Student: The target is the transcriptional regulator MraZ from Bacteroidota: MVQLLGEFDCKLDTKGRMMVPSNLKKQLPNVEQEGLVINRGFEKHLVIYPKKVWEGIVEELSKLNQYEKKTREFIRFFTRGATELTLDASGRVNLPKSLLEFAGIDGEVILSCQFDKIELWSKTAYDNLLDSEPEDFANLAEEVMGNKNRGEDGK

The starting minibinder is: GLRERMERRFRRLEALFLRAKARGDTPLARWAAYEMFRLLQRYARKAFGGQEKGYIAERFFEAFLEAARAGDLDRQLEVIREVLRRLLS

The two are predicted to dock like this:
Amino acid sequence: MVQLLGEFDCKLDTKGRMMVPSNLKKQLPNVEQEGLVINRGFEKHLVIYPKKVWEGIVEELSKLNQYEKKTREFIRFFTRGATELTLDASGRVNLPKSLLEFAGIDGEVILSCQFDKIELWSKTAYDNLLDSEPEDFANLAEEVMGNKNRGEDGK
Amino acid sequence: GLRERMERRFRRLEALFLRAKARGDTPLARWAAYEMFRLLQRYARKAFGGQEKGYIAERFFEAFLEAARAGDLDRQLEVIREVLRRLLS
Repeated sequence: MVQLLGEFDCKLDTKGRMMVPSNLKKQLPNVEQEGLVINRGFEKHLVIYPKKVWEGIVEELSKLNQYEKKTREFIRFFTRGATELTLDASGRVNLPKSLLEFAGIDGEVILSCQFDKIELWSKTAYDNLLDSEPEDFANLAEEVMGNKNRGEDGK
Repeated sequence: GLRERMERRFRRLEALFLRAKARGDTPLARWAAYEMFRLLQRYARKAFGGQEKGYIAERFFEAFLEAARAGDLDRQLEVIREVLRRLLS
């Protein structure tokens, strides 16, 4: 599994296209052939997945108990609106206008890599998010992530 | 200010990294290292945007990425600390 690094300031052109930063592209060596998928985030932001990461997520979703209503609703929400992105010859991707409007993005974009995916935020929203971040974020992360064997407690 | 807030966050992430490494929690240590590097990228851009120092983290990006791919936690921290030292000098 790819773990992506970095944050990048990007700009959209007037047609909603964004150059993929070279330090991000270096981490996605097959991106021209495999592509990317963009979708809504759970907040007012967007998420880009490498295509194989997206396909893995879809495969895991297909294994859930779809007789449960909440499960079907989550799957519908999560997969609705997902759009494939293809890099053009110049290394740009065209971001769908409806997704840009959802996230309030109209020119300046921050790409923030999170594990195997990339969050896209308007620059203003991202700056506001950082200003409101709790002082004890490291402690929160340790509390949430520090029990790596949570599902293996039987041994 | 901006520098003081960055330094407080850096110290907390560094402490987390060292605790996670000491107890063999490699995924948590890696996450903390990535967050430290991101923190320094943000600080460099905000504090020194347009200046040579504003690009210090980018100059070390490949070295950090190579250390991360090698699973070399000690080298990851070395790169991070060098970036910080240059930003504060």

Tutor: All structures and binding effects discussed here are computed predictions, not measurements.

Student: What does Pro27Leu do in the binder's second helix?

Tutor: It is predicted to impair binding. Pro27 has no steady target contact and the mutant cannot be placed reliably, so contacts don't explain the loss.

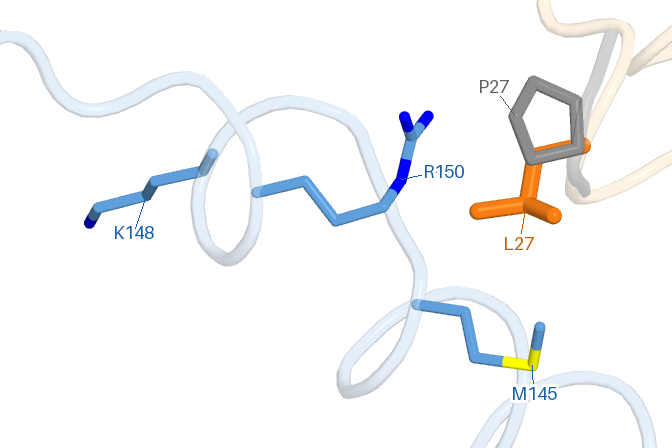
Pro27Leu near target Met145, Lys148 and Arg150, with the old side chain gray, the new one orange and target residues blue. Throughout, dashed lines are the polar contacts of just the one model drawn; the text follows the consensus of the predictions, so the two can differ.

Student: And Phe37Tyr, in the same helix?

Tutor: Predicted binding is weaker than the start's. Phe37 rests against target Leu5, while the mutant's placement is uncertain. The added hydroxyl may suit that nonpolar neighbor poorly.

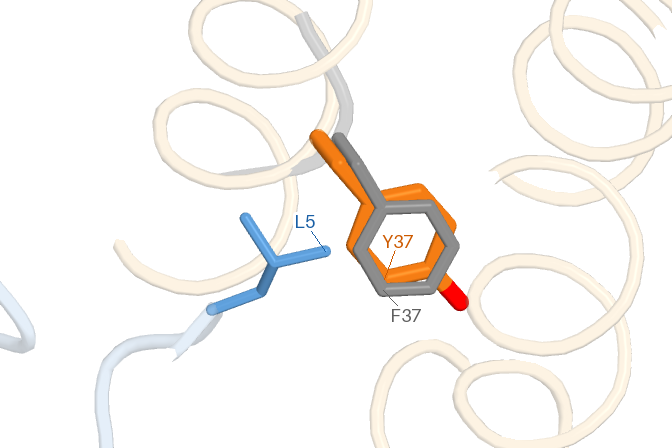
Phe37Tyr beside target Leu5.

Student: What about Trp31Met?

Tutor: This mutant is less likely to bind, by the model. Trp31, on helix 2, meets target Phe115, Phe137, Ala141 and Met145. With methionine, no convincing complex emerges, perhaps because it covers too little of that hydrophobic patch.

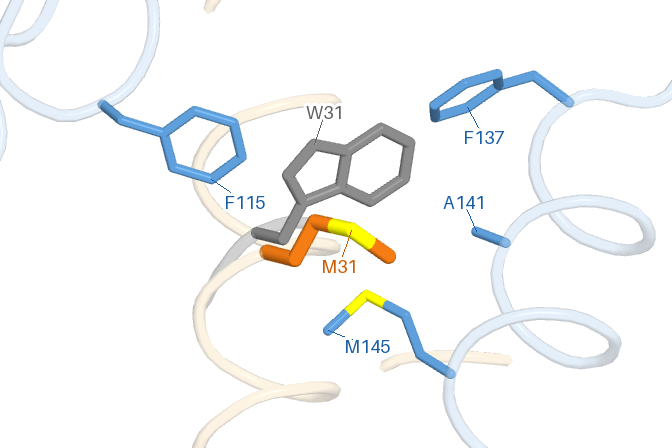
Trp31Met with target Phe115, Phe137, Ala141 and Met145.

Student: Suppose Arg45His and Arg69Thr come together?

Tutor: The modelled interface deteriorates. Arg45 on helix 2 forms salt bridges with target Glu7 and Asp9, and Arg69 on helix 3 hydrogen-bonds to target Lys26's backbone. The shorter replacements may lose these links, but their placement is unclear and neither can be blamed alone.

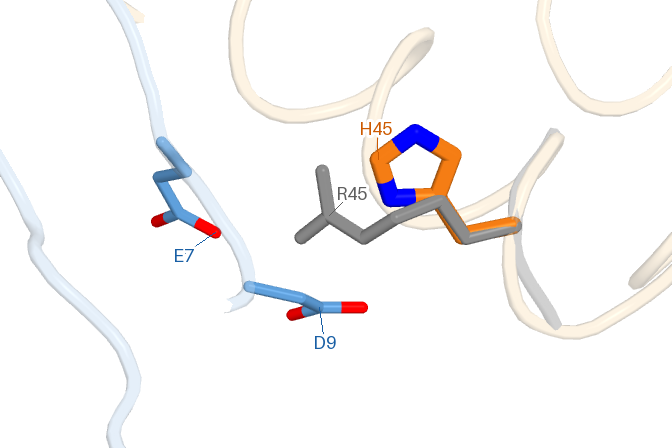
Arg45His, laid onto the earlier design's pose, near target Glu7 and Asp9.

Student: How does Phe61Trp fare on helix 3?

Tutor: It is a far poorer predicted binder. Phe61 fits among target Leu5, Gly6, Phe8 and Asn23. The larger indole may crowd this site, though the mutant gives no dependable structure to check.

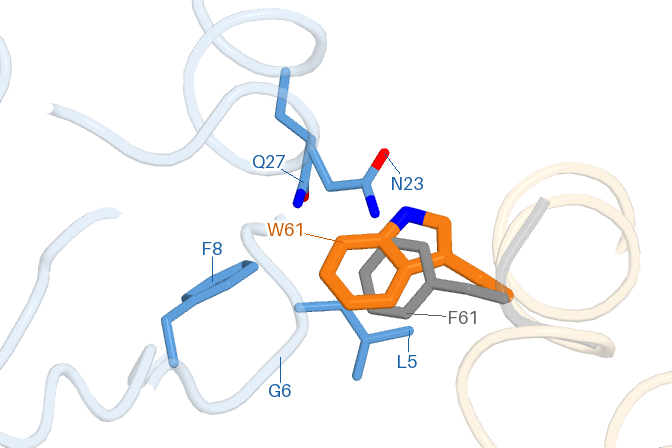
Phe61Trp among target Leu5, Gly6, Phe8, Asn23 and Gln27.

Student: And Gln41Leu, on helix 2?

Tutor: Predicted binding weakens, so the start remains the best design so far. Gln41 hydrogen-bonds to target Glu7's backbone. Leucine's side chain cannot, which may explain why no clear binding arrangement appears.

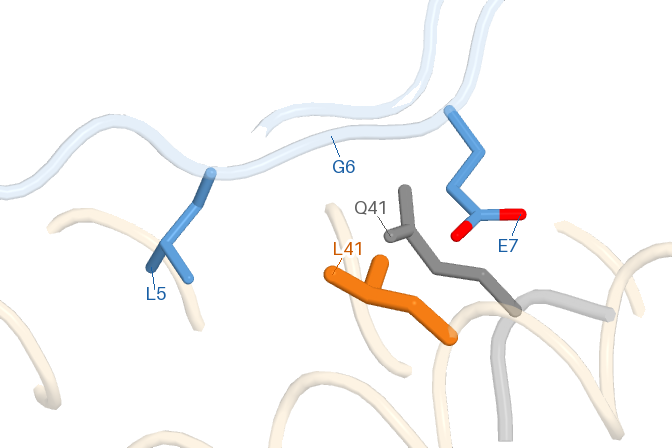
Gln41Leu beside target Leu5, Gly6 and Glu7.

Student: What happens with Arg38Lys, one turn away?

Tutor: Predicted binding is much stronger, and this becomes the best design so far. Both residues lie against target Gly6 and Glu7 and hydrogen-bond to Cys113's backbone, so these contacts don't explain the gain. Lysine's smaller charged tip possibly fits more easily.

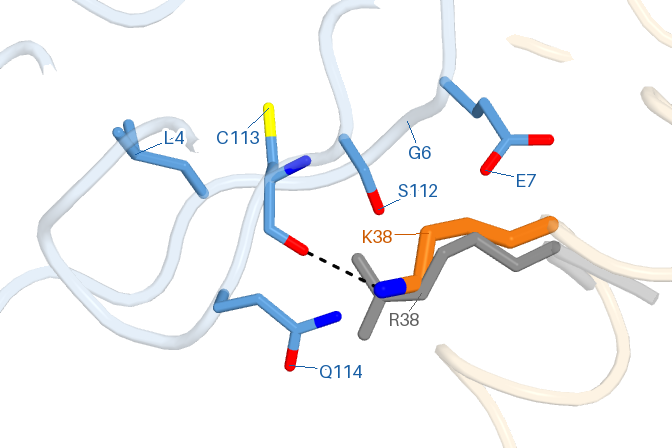
Arg38Lys with target Gly6, Glu7, Ser112 and Cys113.

Student: With Lys38 in place, what about Arg8Asn plus Phe61Ser?

Tutor: The modelled interface deteriorates sharply. Arg8 on helix 1 only grazes target Glu135, whereas Phe61 contacts target Leu5, Gly6, Phe8, Asn23 and Gln27. Losing the ring seems the likelier cause, but the mutations aren't separated and the new contacts are uncertain.

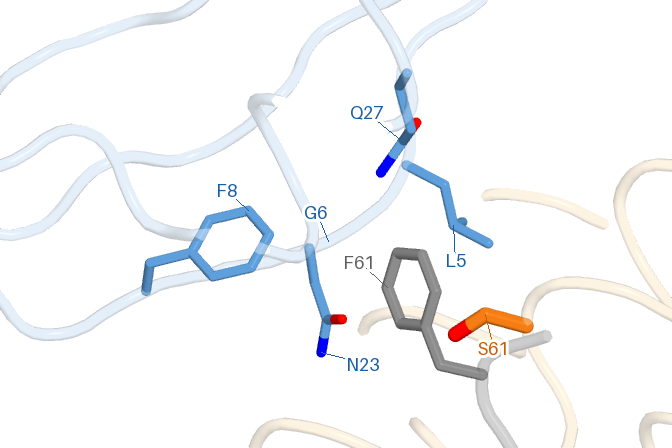
Phe61Ser among target Leu5, Gly6, Phe8, Asn23 and Gln27.

Student: And Glu62Asp, on helix 3?

Tutor: It is predicted to improve binding and is carried forward. Aspartate keeps the salt bridge to target Lys26, and binder Leu65 now touches that lysine too. The shorter acid may draw the helix closer.

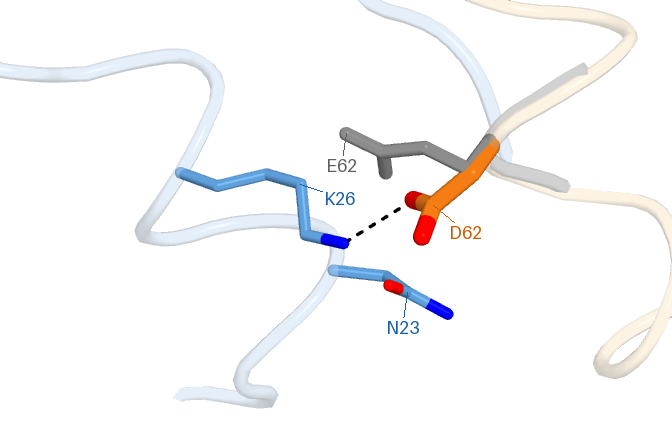
Glu62Asp near target Asn23 and Lys26.

Student: What does Arg12Trp do on helix 1?

Tutor: It makes a poorer predicted binder. Arg12 holds target Glu135 through packing, a salt bridge and a backbone hydrogen bond. Tryptophan instead reaches target Phe137, Ala141 and Met145. Meanwhile, binder Arg8 loses its bridge to Glu135, and binder Leu16 leaves target Ala138 and Glu142. The new hydrophobic contacts apparently cannot repay those losses.

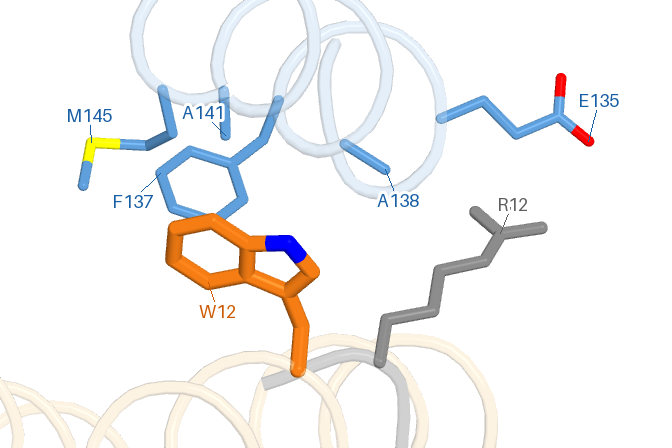
Arg12Trp with target Glu135, Phe137, Ala141 and Met145.

Student: How about Glu35Tyr with Gln41Phe, both on helix 2?

Tutor: That mutant is much less likely to bind, by the model. Glu35 just brushes target Gln114, while Gln41 sits against target Gly6 and Glu7 and makes its backbone hydrogen bond. The mutant has no trustworthy placement; added bulk, loss of that bond, or both could be responsible.

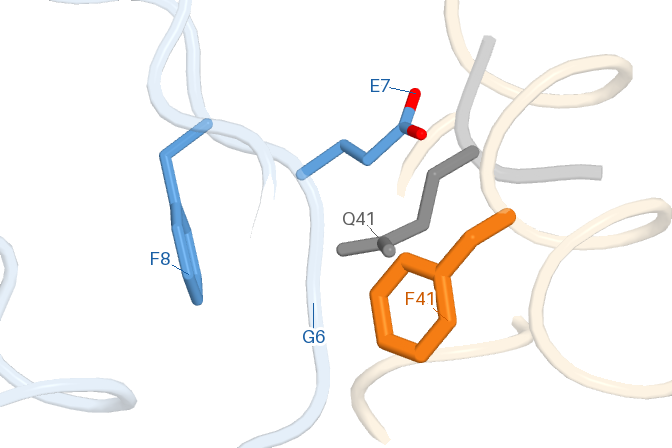
Gln41Phe beside target Gly6, Glu7 and Phe8.

Student: And Tyr34Phe with Arg42Glu, on that same helix?

Tutor: Predicted binding is weaker. Phe34 retains tyrosine's contacts with target Gln3, Leu4 and Leu5. Glu42 still touches target Leu130 but lacks arginine's salt bridge to Glu7. Binder Arg45 also loses target Asp9, although binder Arg5 gains hydrogen bonds to the target backbone. The charge reversal is the more plausible cause, but it isn't isolated.

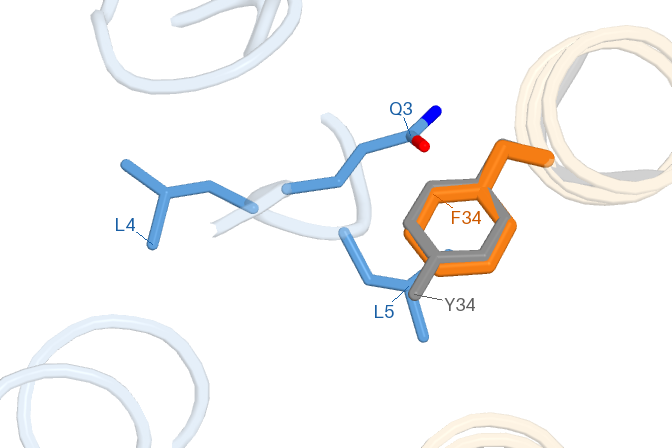
Tyr34Phe beside target Gln3, Leu4 and Leu5.

Student: What about Arg45Glu alone?

Tutor: It is predicted to impair binding severely. A salt bridge with target Asp9 gives way to two neighboring negative charges, which probably repel. Binder Lys53 picks up bridges to target Glu7 and Asp9, apparently without making up the difference.

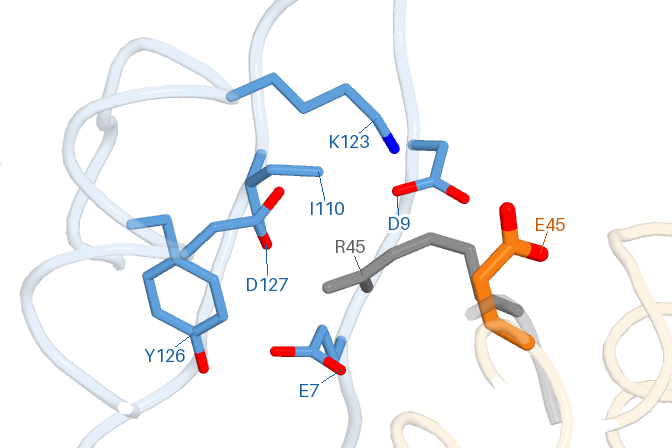
Arg45Glu near target Glu7, Asp9 and Lys123.

Student: What follows from Tyr34Ala plus Phe64Leu?

Tutor: The modelled interface improves, and both mutations join the best design so far. Ala34 touches target Gln3 but gives up Leu4 and Leu5, while Leu64 on helix 3 preserves phenylalanine's contact with Leu5.

Binder Glu35 gains a hydrogen bond to target Gln114, and binder Arg5 and Arg9 bond to the backbones of target Leu130 and Glu133. Some contacts disappear, including binder Phe37's with Leu5. Smaller side chains may let the helices settle differently, but neither mutation earns the credit alone.

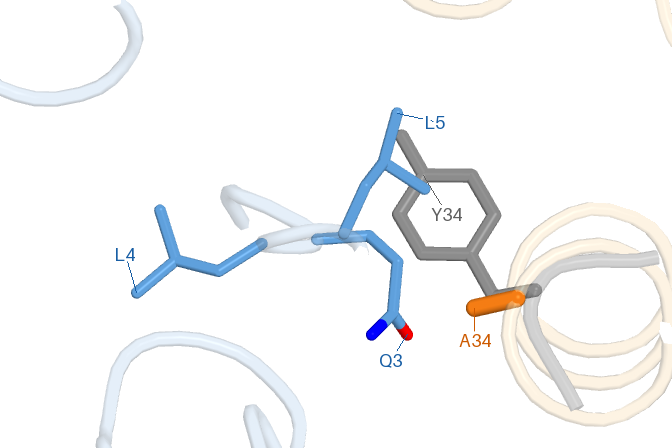
Tyr34Ala beside target Gln3, Leu4 and Leu5.

Student: And Pro27Gln on that design?

Tutor: Predicted binding is essentially unchanged, so proline stays. Here Pro27 leans on target Arg150, while glutamine only skims target Met1, suggesting the proline's contact contributes little.

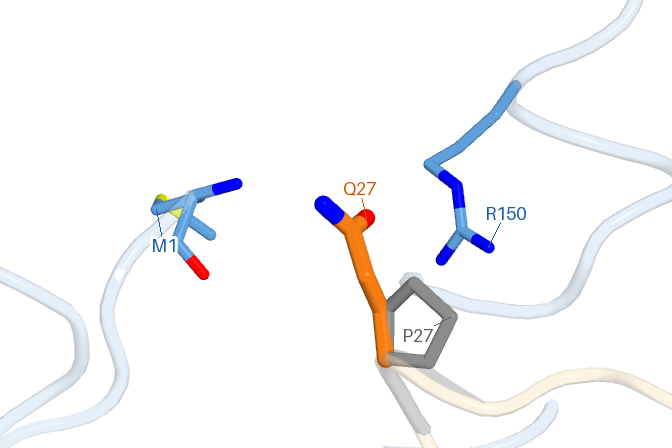
Pro27Gln near target Met1 and Arg150.

Student: What does Trp31Asp do?

Tutor: Predicted binding is far weaker. Aspartate keeps only target Phe115, losing Phe137, Ala141 and Met145, and binder Arg5 and Arg9 lose their bonds to target Leu130 and Glu133. As with methionine, the patch probably lacks a broad cover, and now it also faces a charge.

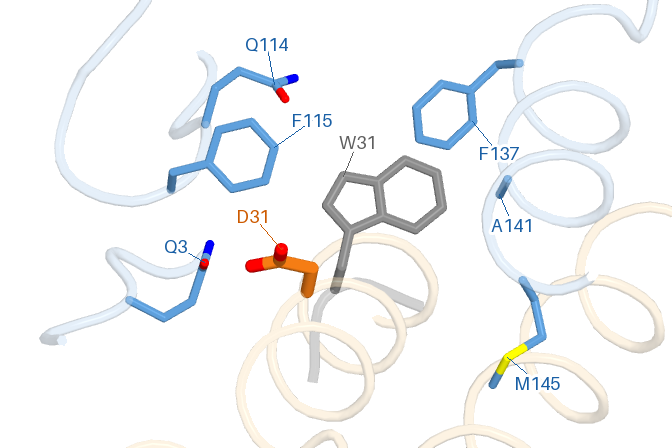
Trp31Asp with target Phe115, Phe137, Ala141 and Met145.

Student: Which design is best overall?

Tutor: The one carrying Tyr34Ala, Arg38Lys, Glu62Asp and Phe64Leu. It is a far better predicted binder than the start, with a confidently modelled interface.

Its sequence is: GLRERMERRFRRLEALFLRAKARGDTPLARWAAAEMFKLLQRYARKAFGGQEKGYIAERFFDALLEAARAGDLDRQLEVIREVLRRLLS

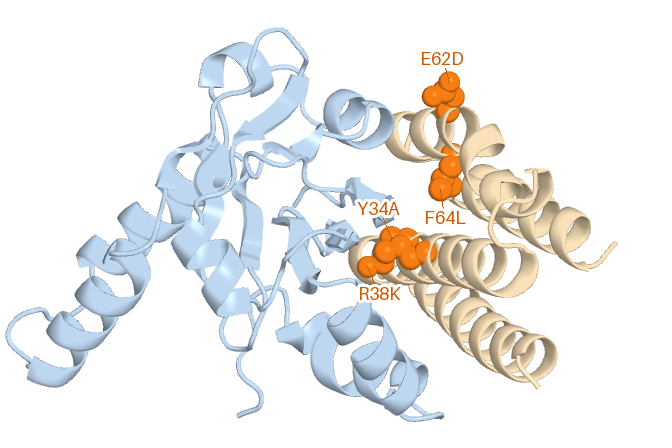
The final complex, with the target pale blue, the binder pale orange and side chains that differ from the start as orange spheres.

Student: So what does this target want from a binder?

Tutor: The predictions favor two aromatic anchors: Trp31 on the target's hydrophobic patch around Phe115 and Phe137, and Phe61 beside target Leu5 and Phe8. Along the target's strands, they favor Lys38 and Gln41 for hydrogen bonds to the backbone.

Complementary charges surround these: Arg12 for target Glu135, Arg45 and probably Arg42 for the target's Glu7 and Asp9 region, and the short Asp62 for target Lys26. The smaller Ala34 and Leu64 are favored as a pair.

On the binder, the predictions argue against shrinking Trp31, enlarging Phe61, adding a hydroxyl to Phe37, putting leucine at 27, trading the polar contacts at 12 or 41 for hydrophobic ones, and placing an acid at 45.